User: The target is a lipocalin-like domain-containing protein from Tenacibaculum, possibly just one domain of it: MKKLKTLGVLLICLIVNISCSDNDSNVELSDKQNLTKKTWTFDKFKFLDSSNNNGKYTSEDFQNKVNTLYNSLTMEFNDSGKGTLKSNSSQLIKNFTWKLTDNKLEMTLPNPNEATDDVVTYNITINNSQLALTMTEELVIFINGDELNVRGLQYYK

The starting design is a 65-residue minibinder: MKERRKKRREEIKKELENLPDAVASIALDIVYMMEGFSSLSEEEIKEIIKNAIKKYEEMKKKEKK

The two are predicted to dock like this:
């Protein structure tokens, strides 16, 4: 059978489905729709690299530390381009604006000490149950008194 | 932005030197985590210190069990 018949069948199916949007329970959500659908709670951290570790600590050491730091962290992204970061460990709430372009998430936060806002950028992978933020800059943490730089993936559920 | 954040973190570390080591360690962890997102105000730092003291006291209670 020729490609023309296959194309014609696809076009007919597309036309028939225009009026059935209310009955389609299998709609695949866009990344933006998945992002704004729920409050995201921190799940776990996966280590990628450290610019200053020099072989001292394992990936598990970094993962354990960041998991402890980010425990109970939540993010909410509103359709309006605003959002809320909440840390229960610090009892701080930070409001932000955000922009998603393809898989690049930019979060802009007010800087109380300067006129210029802070910008944090991630590459994201998301579905209806998991948000993965790949860090583009290192976080600074402490392990046994050592100040360490770390980059990784932050998973949210 | 990296050098500004490093200088800021060292200033905060100096402010915490007069606290008990365990309290200062808790506060530094939270400060560094939050500074990964946004610079902190003096009011936010005061709140972090207060919560670090509370968390330290809770940890002491668990150790007695």
């Amino acid at each position: 059978m020729k490609k023309l018949k296959t194309l014609g069948v696809l076009l007919i199916c597309l036309i028939v489905n225009i009026s059935c949007s209310d009955n389609d329970s299998n709609v695949e959500l866009s990344d933006k729709q998945n992002l704004t659908k729920k409050t995201w709670t921190f799940d776990k951290f996966k280590f990628l690299d450290s610019s200053n570790n020099n072989g001292k600590y394992t990936s598990e050491d970094f993962q354990n530390k960041v998991n402890t730091l980010y425990n109970s962290l939540t993010m909410e992204f509103n359709d309006s381009g605003k959002g809320t970061l909440k840390s229960n460990s610090s009892q701080l709430i930070k409001n932000f604006t955000w922009k998603l372009t393809d898989n690049k998430l930019e979060m802009t936060l007010p800087n109380p000490n300067e006129a210029t806002d802070d910008v944090v950028t991630y590459n994201i992978t998301i579905n209806n149950s998991q948000l993965a933020l790949t860090m583009t800059e290192e976080l600074v943490i402490f392990i046994n008194g050592d100040e360490l730089n770390v980059r990784g993936l932050q998973y949210y559920k | 932005m990296k050098e500004r954040r490093k200088k800021r973190r060292e200033e905060i570390k100096k402010e915490l030197e007069n606290l008990p080591d365990a309290v200062a360690s808790i506060a530094l962890d939270i400060v560094y985590m939050m500074e990964g997102f946004s610079s902190l105000s003096e009011e936010e730092i005061k709140e972090i210190i207060k919560n670090a003291i509370k968390k330290y006291e809770e940890m002491k209670k668990k150790e007695k069990k």

Where does it sit?

Expert: Its second helix lies against a largely hydrophobic target surface that includes Leu69, Tyr70, Leu73, Leu85, Leu92, Val140 and Phe142. The following binder loop meets the target stretch from Leu109 to Asp118, while the first and third helices add flanking contacts. All structures and binding outcomes here are computed, not measured.

User: In helix 2, binder Tyr32 rests against target Val140 and Phe142, and binder Met33 against target Leu69 and Tyr70. Tighter or looser binding after p.Tyr32Arg with p.Met33Phe?

Expert: Much looser, by prediction, and with no reliable placement from which to read new contacts. Arginine brings charge to a hydrophobic patch, and phenylalanine is stiffer than methionine. Either could be responsible.

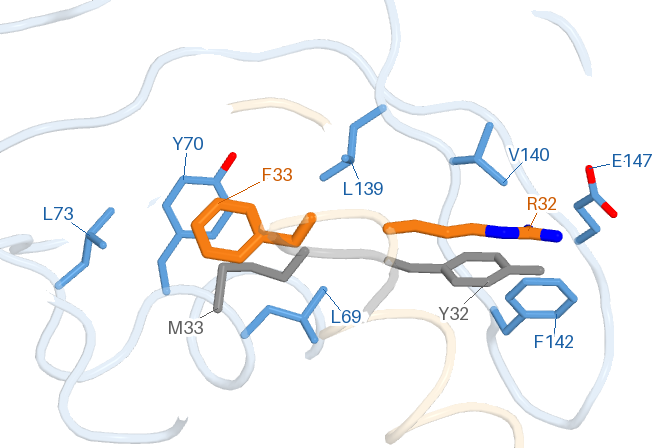
Binder p.Tyr32Arg and p.Met33Phe near target Leu69, Tyr70, Val140 and Phe142, with old side chains gray, new ones orange and target residues blue. The close-ups each come from a single predicted structure, whose polar contacts are dashed; the text goes by what most predictions agree on, which may be fewer bonds.

User: Binder Asp29, in helix 2, pairs with target Lys65 and touches Leu69. Binder Glu44, in helix 3, pairs with target Lys94 and touches Leu92. Does p.Asp29Glu with p.Glu44Val give better affinity than the current lead, the starting design?

Expert: No, far poorer predicted affinity, and the docking is uncertain. Valine cannot keep a salt bridge, and the longer glutamate may misplace the charge at 29, but their effects can't be separated.

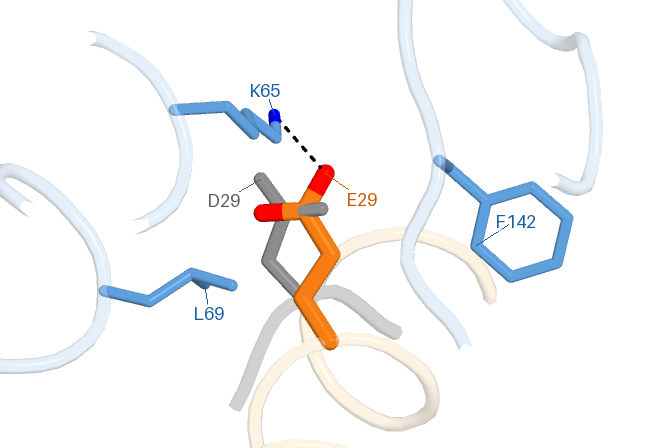
Binder p.Asp29Glu with target Lys65, Leu69 and Phe142.

User: The backbone of binder loop residue Leu40 hydrogen-bonds to target Asn113, and binder Ile48, in helix 3, contacts target Leu92. Should I expect p.Leu40Trp with p.Ile48Val to leave binding intact, or change it?

Expert: Expect a change for the worse. No dependable bound arrangement emerges. Tryptophan may crowd the loop, or the shorter valine may cover target Leu92 less well.

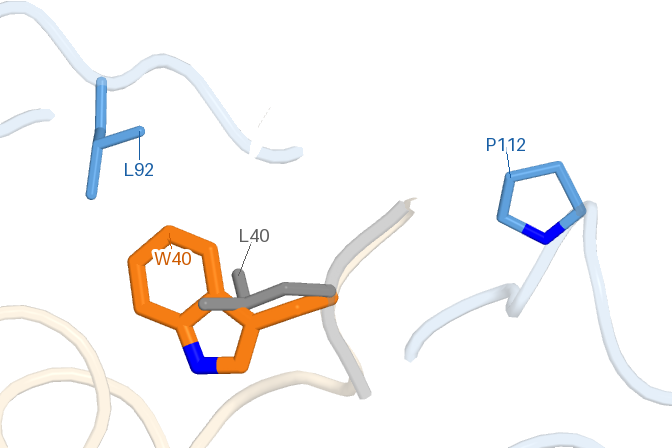
Binder p.Leu40Trp beside target Leu92 and Pro112.

User: Binder Ile30, in helix 2, leans on target Ser90. Does p.Ile30Thr make it bind better?

Expert: No, predicted binding stays about the same, so the mutation isn't kept. Threonine only grazes target Ser90, suggesting that hydrophobic bulk against this polar loop contributes little.

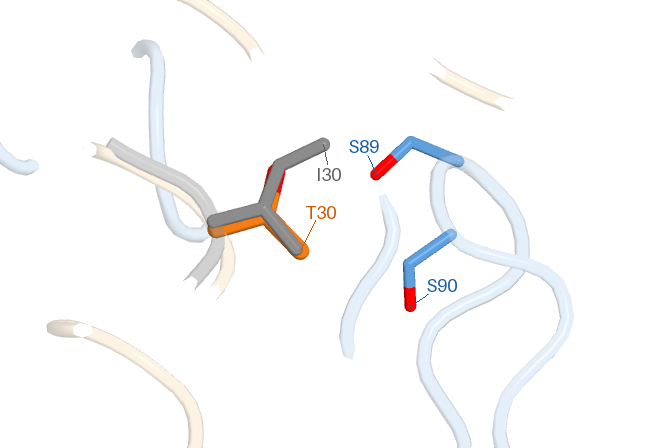
Binder p.Ile30Thr beside target Ser89 and Ser90.

User: Binder loop residue Ser39 hydrogen-bonds to target Asn111 and, through its backbone, to target Asp118. State how p.Ser39Phe alters the interaction.

Expert: The predicted interaction is diminished, and the binder's position becomes unclear. Phenylalanine removes the hydroxyl and probably fits poorly among these polar neighbours.

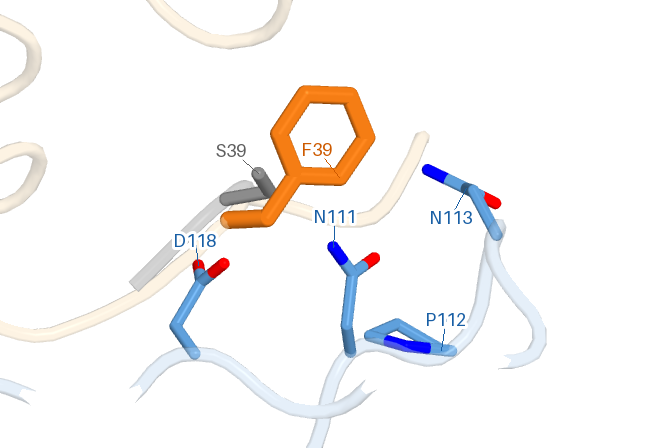
Binder p.Ser39Phe with target Asn111, Pro112, Asn113 and Asp118.

User: In helix 2, binder Met34 contacts target Leu92 and Lys94, while binder Phe37 nestles against target Tyr70, Leu73 and Leu85. Tighter or looser after p.Met34Arg with p.Phe37Asn?

Expert: Far looser in the prediction, with no trustworthy pose. Arginine may be repelled by target Lys94, and asparagine is a small, polar substitute for a ring among hydrophobic side chains. Either or both could matter.

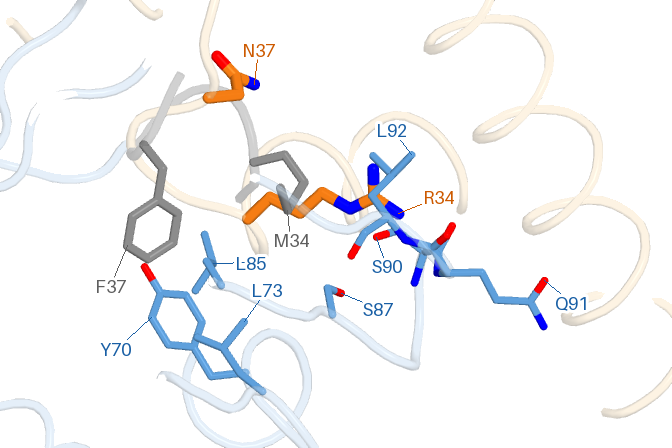
Binder p.Met34Arg and p.Phe37Asn laid onto the earlier design's pose, near target Tyr70, Leu73, Leu85 and Leu92.

User: Binder Phe37 has those same neighbours, and binder Asn51, in helix 3, hydrogen-bonds to the backbone of target Ser90. Does p.Phe37Tyr with p.Asn51Arg give better affinity than the current lead?

Expert: No, poorer computed affinity, and the new contacts are uncertain. Burying tyrosine's hydroxyl may be costly, or arginine may be too long to preserve the backbone bond.

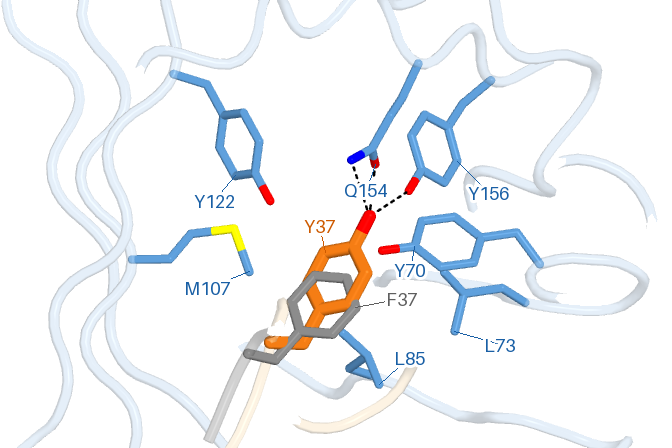
Binder p.Phe37Tyr among target Tyr70, Leu73, Leu85, Met107 and Tyr122.

User: Back to binder Ser39, bonded to target Asn111 and Asp118. Should I expect p.Ser39Ile to leave binding intact, or change it?

Expert: Change it for the worse, according to the prediction, which settles on no clear pose. Both an aromatic and a branched aliphatic replacement do harm on their own, so this position probably needs small size, a hydrogen-bonding group, or both.

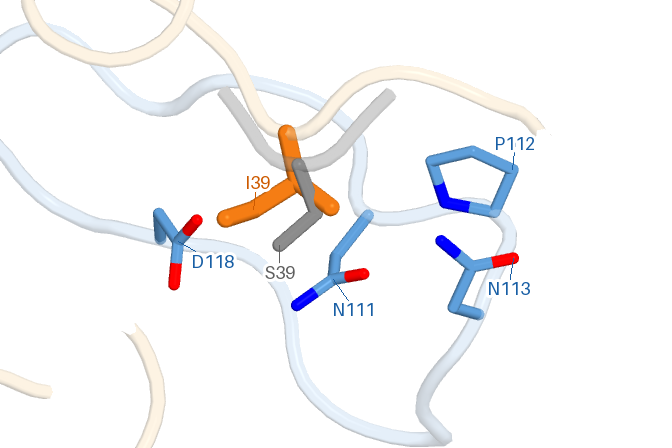
Binder p.Ser39Ile with target Asn111, Pro112, Asn113 and Asp118.

User: Take binder Phe37, against target Tyr70, Leu73 and Leu85, and binder Leu40, backbone-bonded to target Asn113. Does p.Phe37Thr with p.Leu40Ile make it bind better?

Expert: No, it is predicted to bind worse, and can't be placed reliably. Threonine probably leaves the ring's space unfilled, while isoleucine's branching could strain the loop. Every variant replacing binder Phe37 loses ground, though each carries a second mutation.

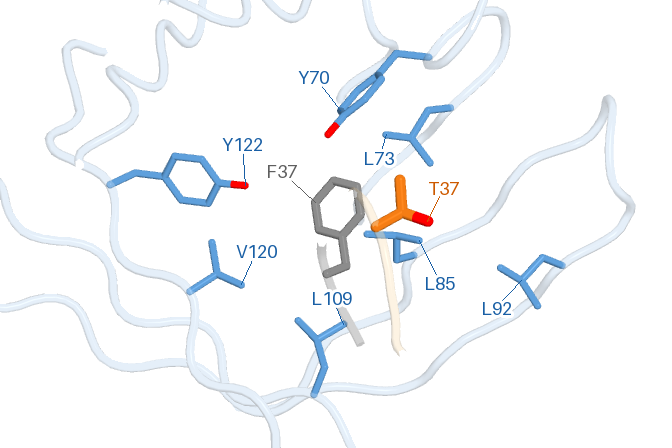
Binder p.Phe37Thr among target Tyr70, Leu73, Leu85 and Leu109.

User: Binder Lys13, in helix 1, just brushes target Phe142 and Glu147. State how p.Lys13Arg alters the interaction.

Expert: It leaves the modelled interaction essentially unaltered and isn't adopted. Arginine settles against target Phe142, but one long, positive side chain seems to serve about as well as the other.

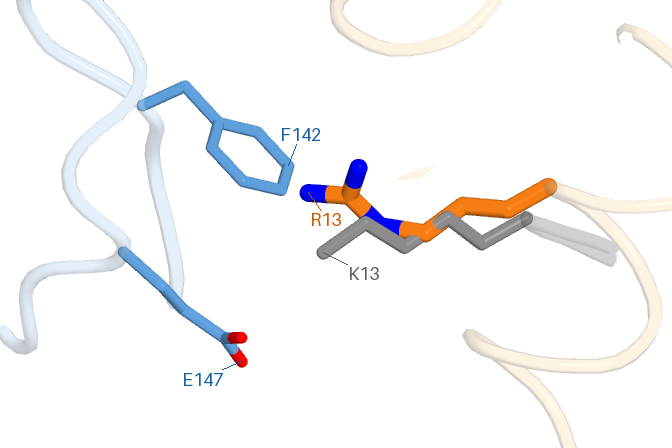
Binder p.Lys13Arg beside target Phe142 and Glu147.

User: Binder Met33 lies against target Leu69 and Tyr70. Tighter or looser after p.Met33Gln?

Expert: Neither, really, as predicted. Glutamine keeps both contacts and hydrogen-bonds to target Ser87 and the backbone of target Leu69. Those bonds may merely repay the cost of taking an amide out of water. The starting design remains the current lead.

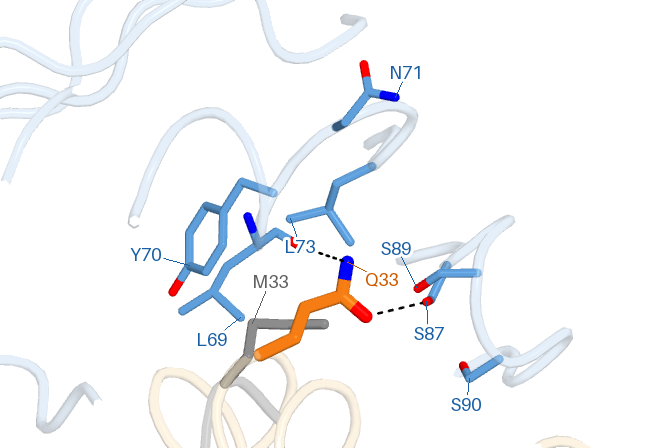
Binder p.Met33Gln near target Leu69, Tyr70 and Ser87.

User: Binder Ser38, in the loop after helix 2, touches target Leu109. Does p.Ser38Thr give better affinity than the current lead?

Expert: Yes, better predicted affinity, and this variant becomes the current lead. Threonine contacts target Lys94, Leu109 and Asp118, and hydrogen-bonds to Asp118 and the backbone of Pro110. Its extra methyl group probably improves the fit and helps orient the hydroxyl, suiting a spot that is part hydrophobic and part polar.

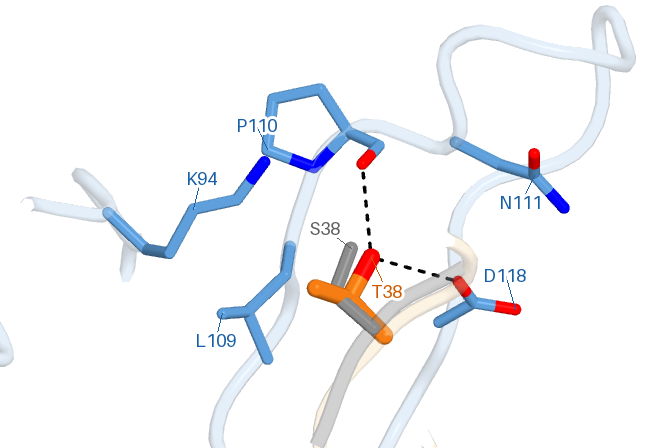
Binder p.Ser38Thr with target Lys94, Leu109, Pro110 and Asp118.

User: In this lead, binder Lys13 rests on target Phe142 and forms a salt bridge with target Glu147. Should I expect p.Lys13Leu to leave binding intact, or change it?

Expert: Expect a large change for the worse. Leucine makes no lasting target contact, and although binder Arg9 picks up a salt bridge to target Glu147, several contacts with target Ser89 and Ser90 disappear. Since arginine is tolerated at 13 in the starting design, positive charge and reach probably matter here.

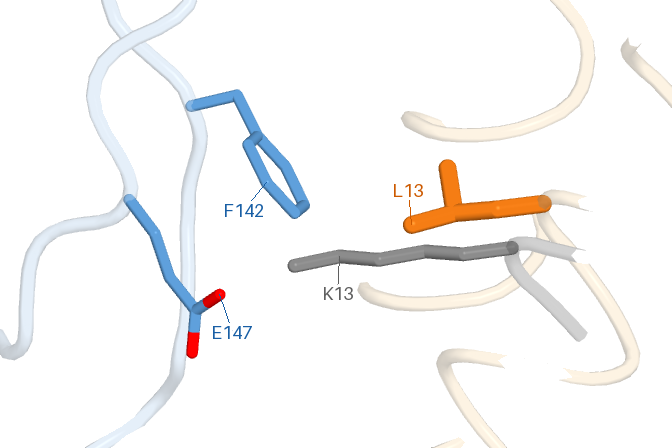
Binder p.Lys13Leu beside target Phe142 and Glu147.

User: Binder Leu28, in helix 2, sits against target Phe142. Does p.Leu28Met make it bind better?

Expert: Yes, predicted binding goes up, and the mutation joins p.Ser38Thr in the current lead. Methionine itself holds no consistent target contact, so its own contacts don't explain the gain. Elsewhere, target Glu147 gains a salt bridge from binder Arg9, plus a hydrogen bond and packing from binder Tyr32, while a few other contacts drop away. The flexible side chain may let the binder settle differently.

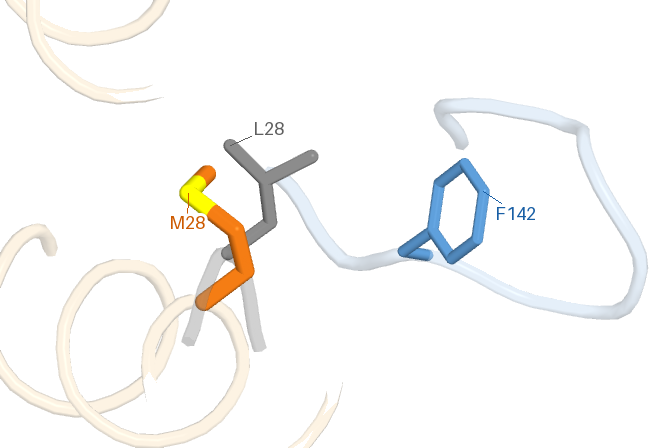
Binder p.Leu28Met with target Phe142.

User: Binder Gly36, in helix 2, lightly touches target Tyr70, Val120, Tyr122 and Leu139. State how p.Gly36Asn alters the interaction.

Expert: The computed interaction is greatly diminished, so glycine stays. Asparagine presses against target Leu139, and binder Leu40 loses its contact with target Leu92. Having no side chain probably lets the helix approach closely, whereas asparagine inserts polar bulk into a mostly hydrophobic space.

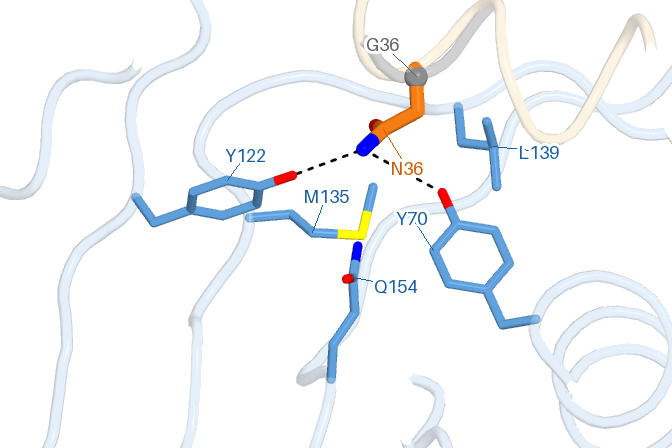
Binder p.Gly36Asn among target Tyr70, Tyr122, Met135 and Leu139.

User: Binder Met1, at the amino terminus, skims target Asp118, and binder Arg4, in helix 1, now barely reaches target Glu114. Tighter or looser after p.Met1Ser with p.Arg4Glu?

Expert: Tighter, by prediction, and both enter the current lead. Binder Ser1 hydrogen-bonds through its backbone to target Glu114 and Asp118, and through its side chain to Glu114. Binder Glu4 hydrogen-bonds to target Asn111 and Asn113, though it also lies against the like-charged target Glu114. The new bonds plausibly outweigh that repulsion, but neither mutation can be credited alone.

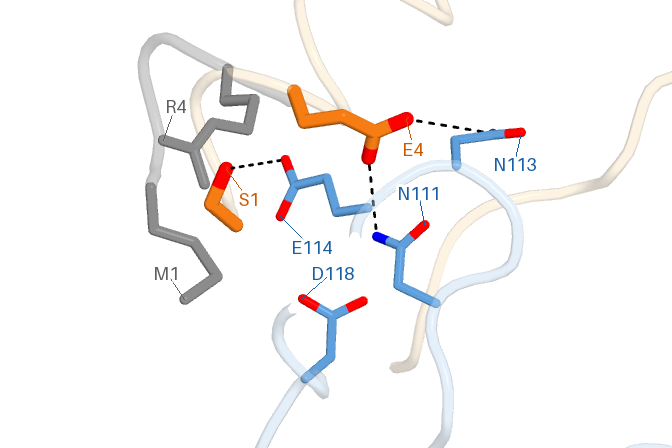
Binder p.Met1Ser and p.Arg4Glu with target Asn111, Asn113, Glu114 and Asp118.

User: Binder Ser25, in helix 2, has no persistent target contact. Does p.Ser25Lys give better affinity than the current lead?

Expert: No, about equal predicted affinity, so serine stays. Lysine finds no regular partner either, probably because the position lies outside the interface.

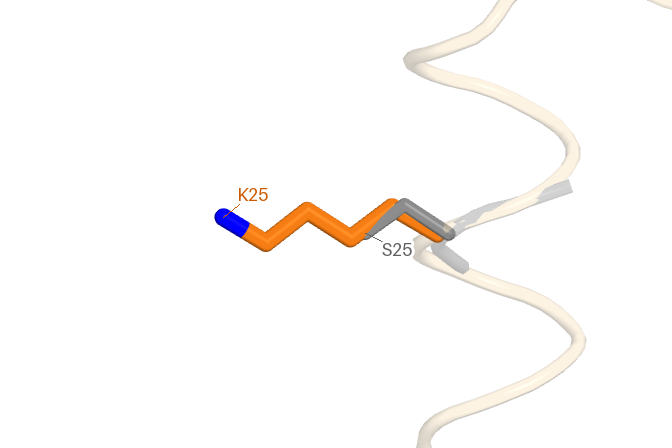
Binder p.Ser25Lys, with no target residue close enough to be drawn.

User: Which design comes out best overall?

Expert: The one carrying p.Met1Ser, p.Arg4Glu, p.Leu28Met and p.Ser38Thr. It is predicted to bind far better than the starting design, and its interface is modelled with confidence.

Its sequence is: SKEERKKRREEIKKELENLPDAVASIAMDIVYMMEGFTSLSEEEIKEIIKNAIKKYEEMKKKEKK

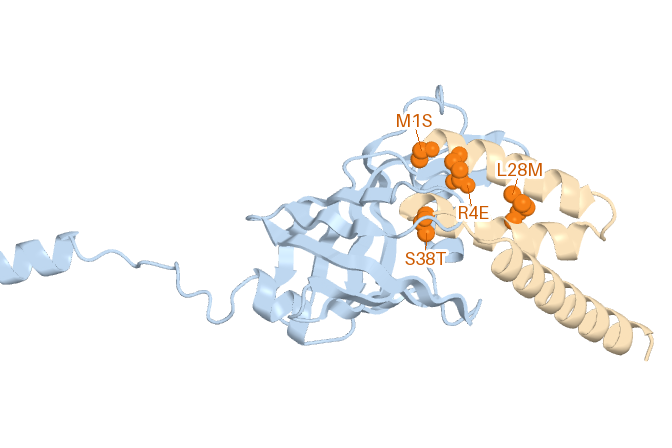
The whole final complex, with the target pale blue, the binder pale orange and the side chains that differ from the start as orange spheres.

User: What does this target want from a binder?

Expert: The predictions favor a hydrophobic face on helix 2. Binder Phe37 sits among target Tyr70, Leu73, Met75, Leu85, Met107 and Leu109, supported by binder Tyr32, Met33 and Met34, although the evidence for 32, 34 and 37 comes from paired mutations. Glycine is preferred to asparagine at binder position 36, and methionine to leucine at 28. Glutamine at 33, threonine at 30 and lysine at 25 are tolerated.

Against the target's Pro110 to Asp118 stretch, they favor hydrogen-bonding side chains: binder Thr38 and Ser39, and the Ser1 and Glu4 pair. Around the edges, they favor a long, positive residue at binder position 13 facing target Glu147 and, less certainly, binder Asp29 and Glu44 facing target Lys65 and Lys94.

They argue against adding bulk at binder position 36, placing large hydrophobic residues at 39 or removing the charge at 13, and probably against replacing the phenylalanine at 37.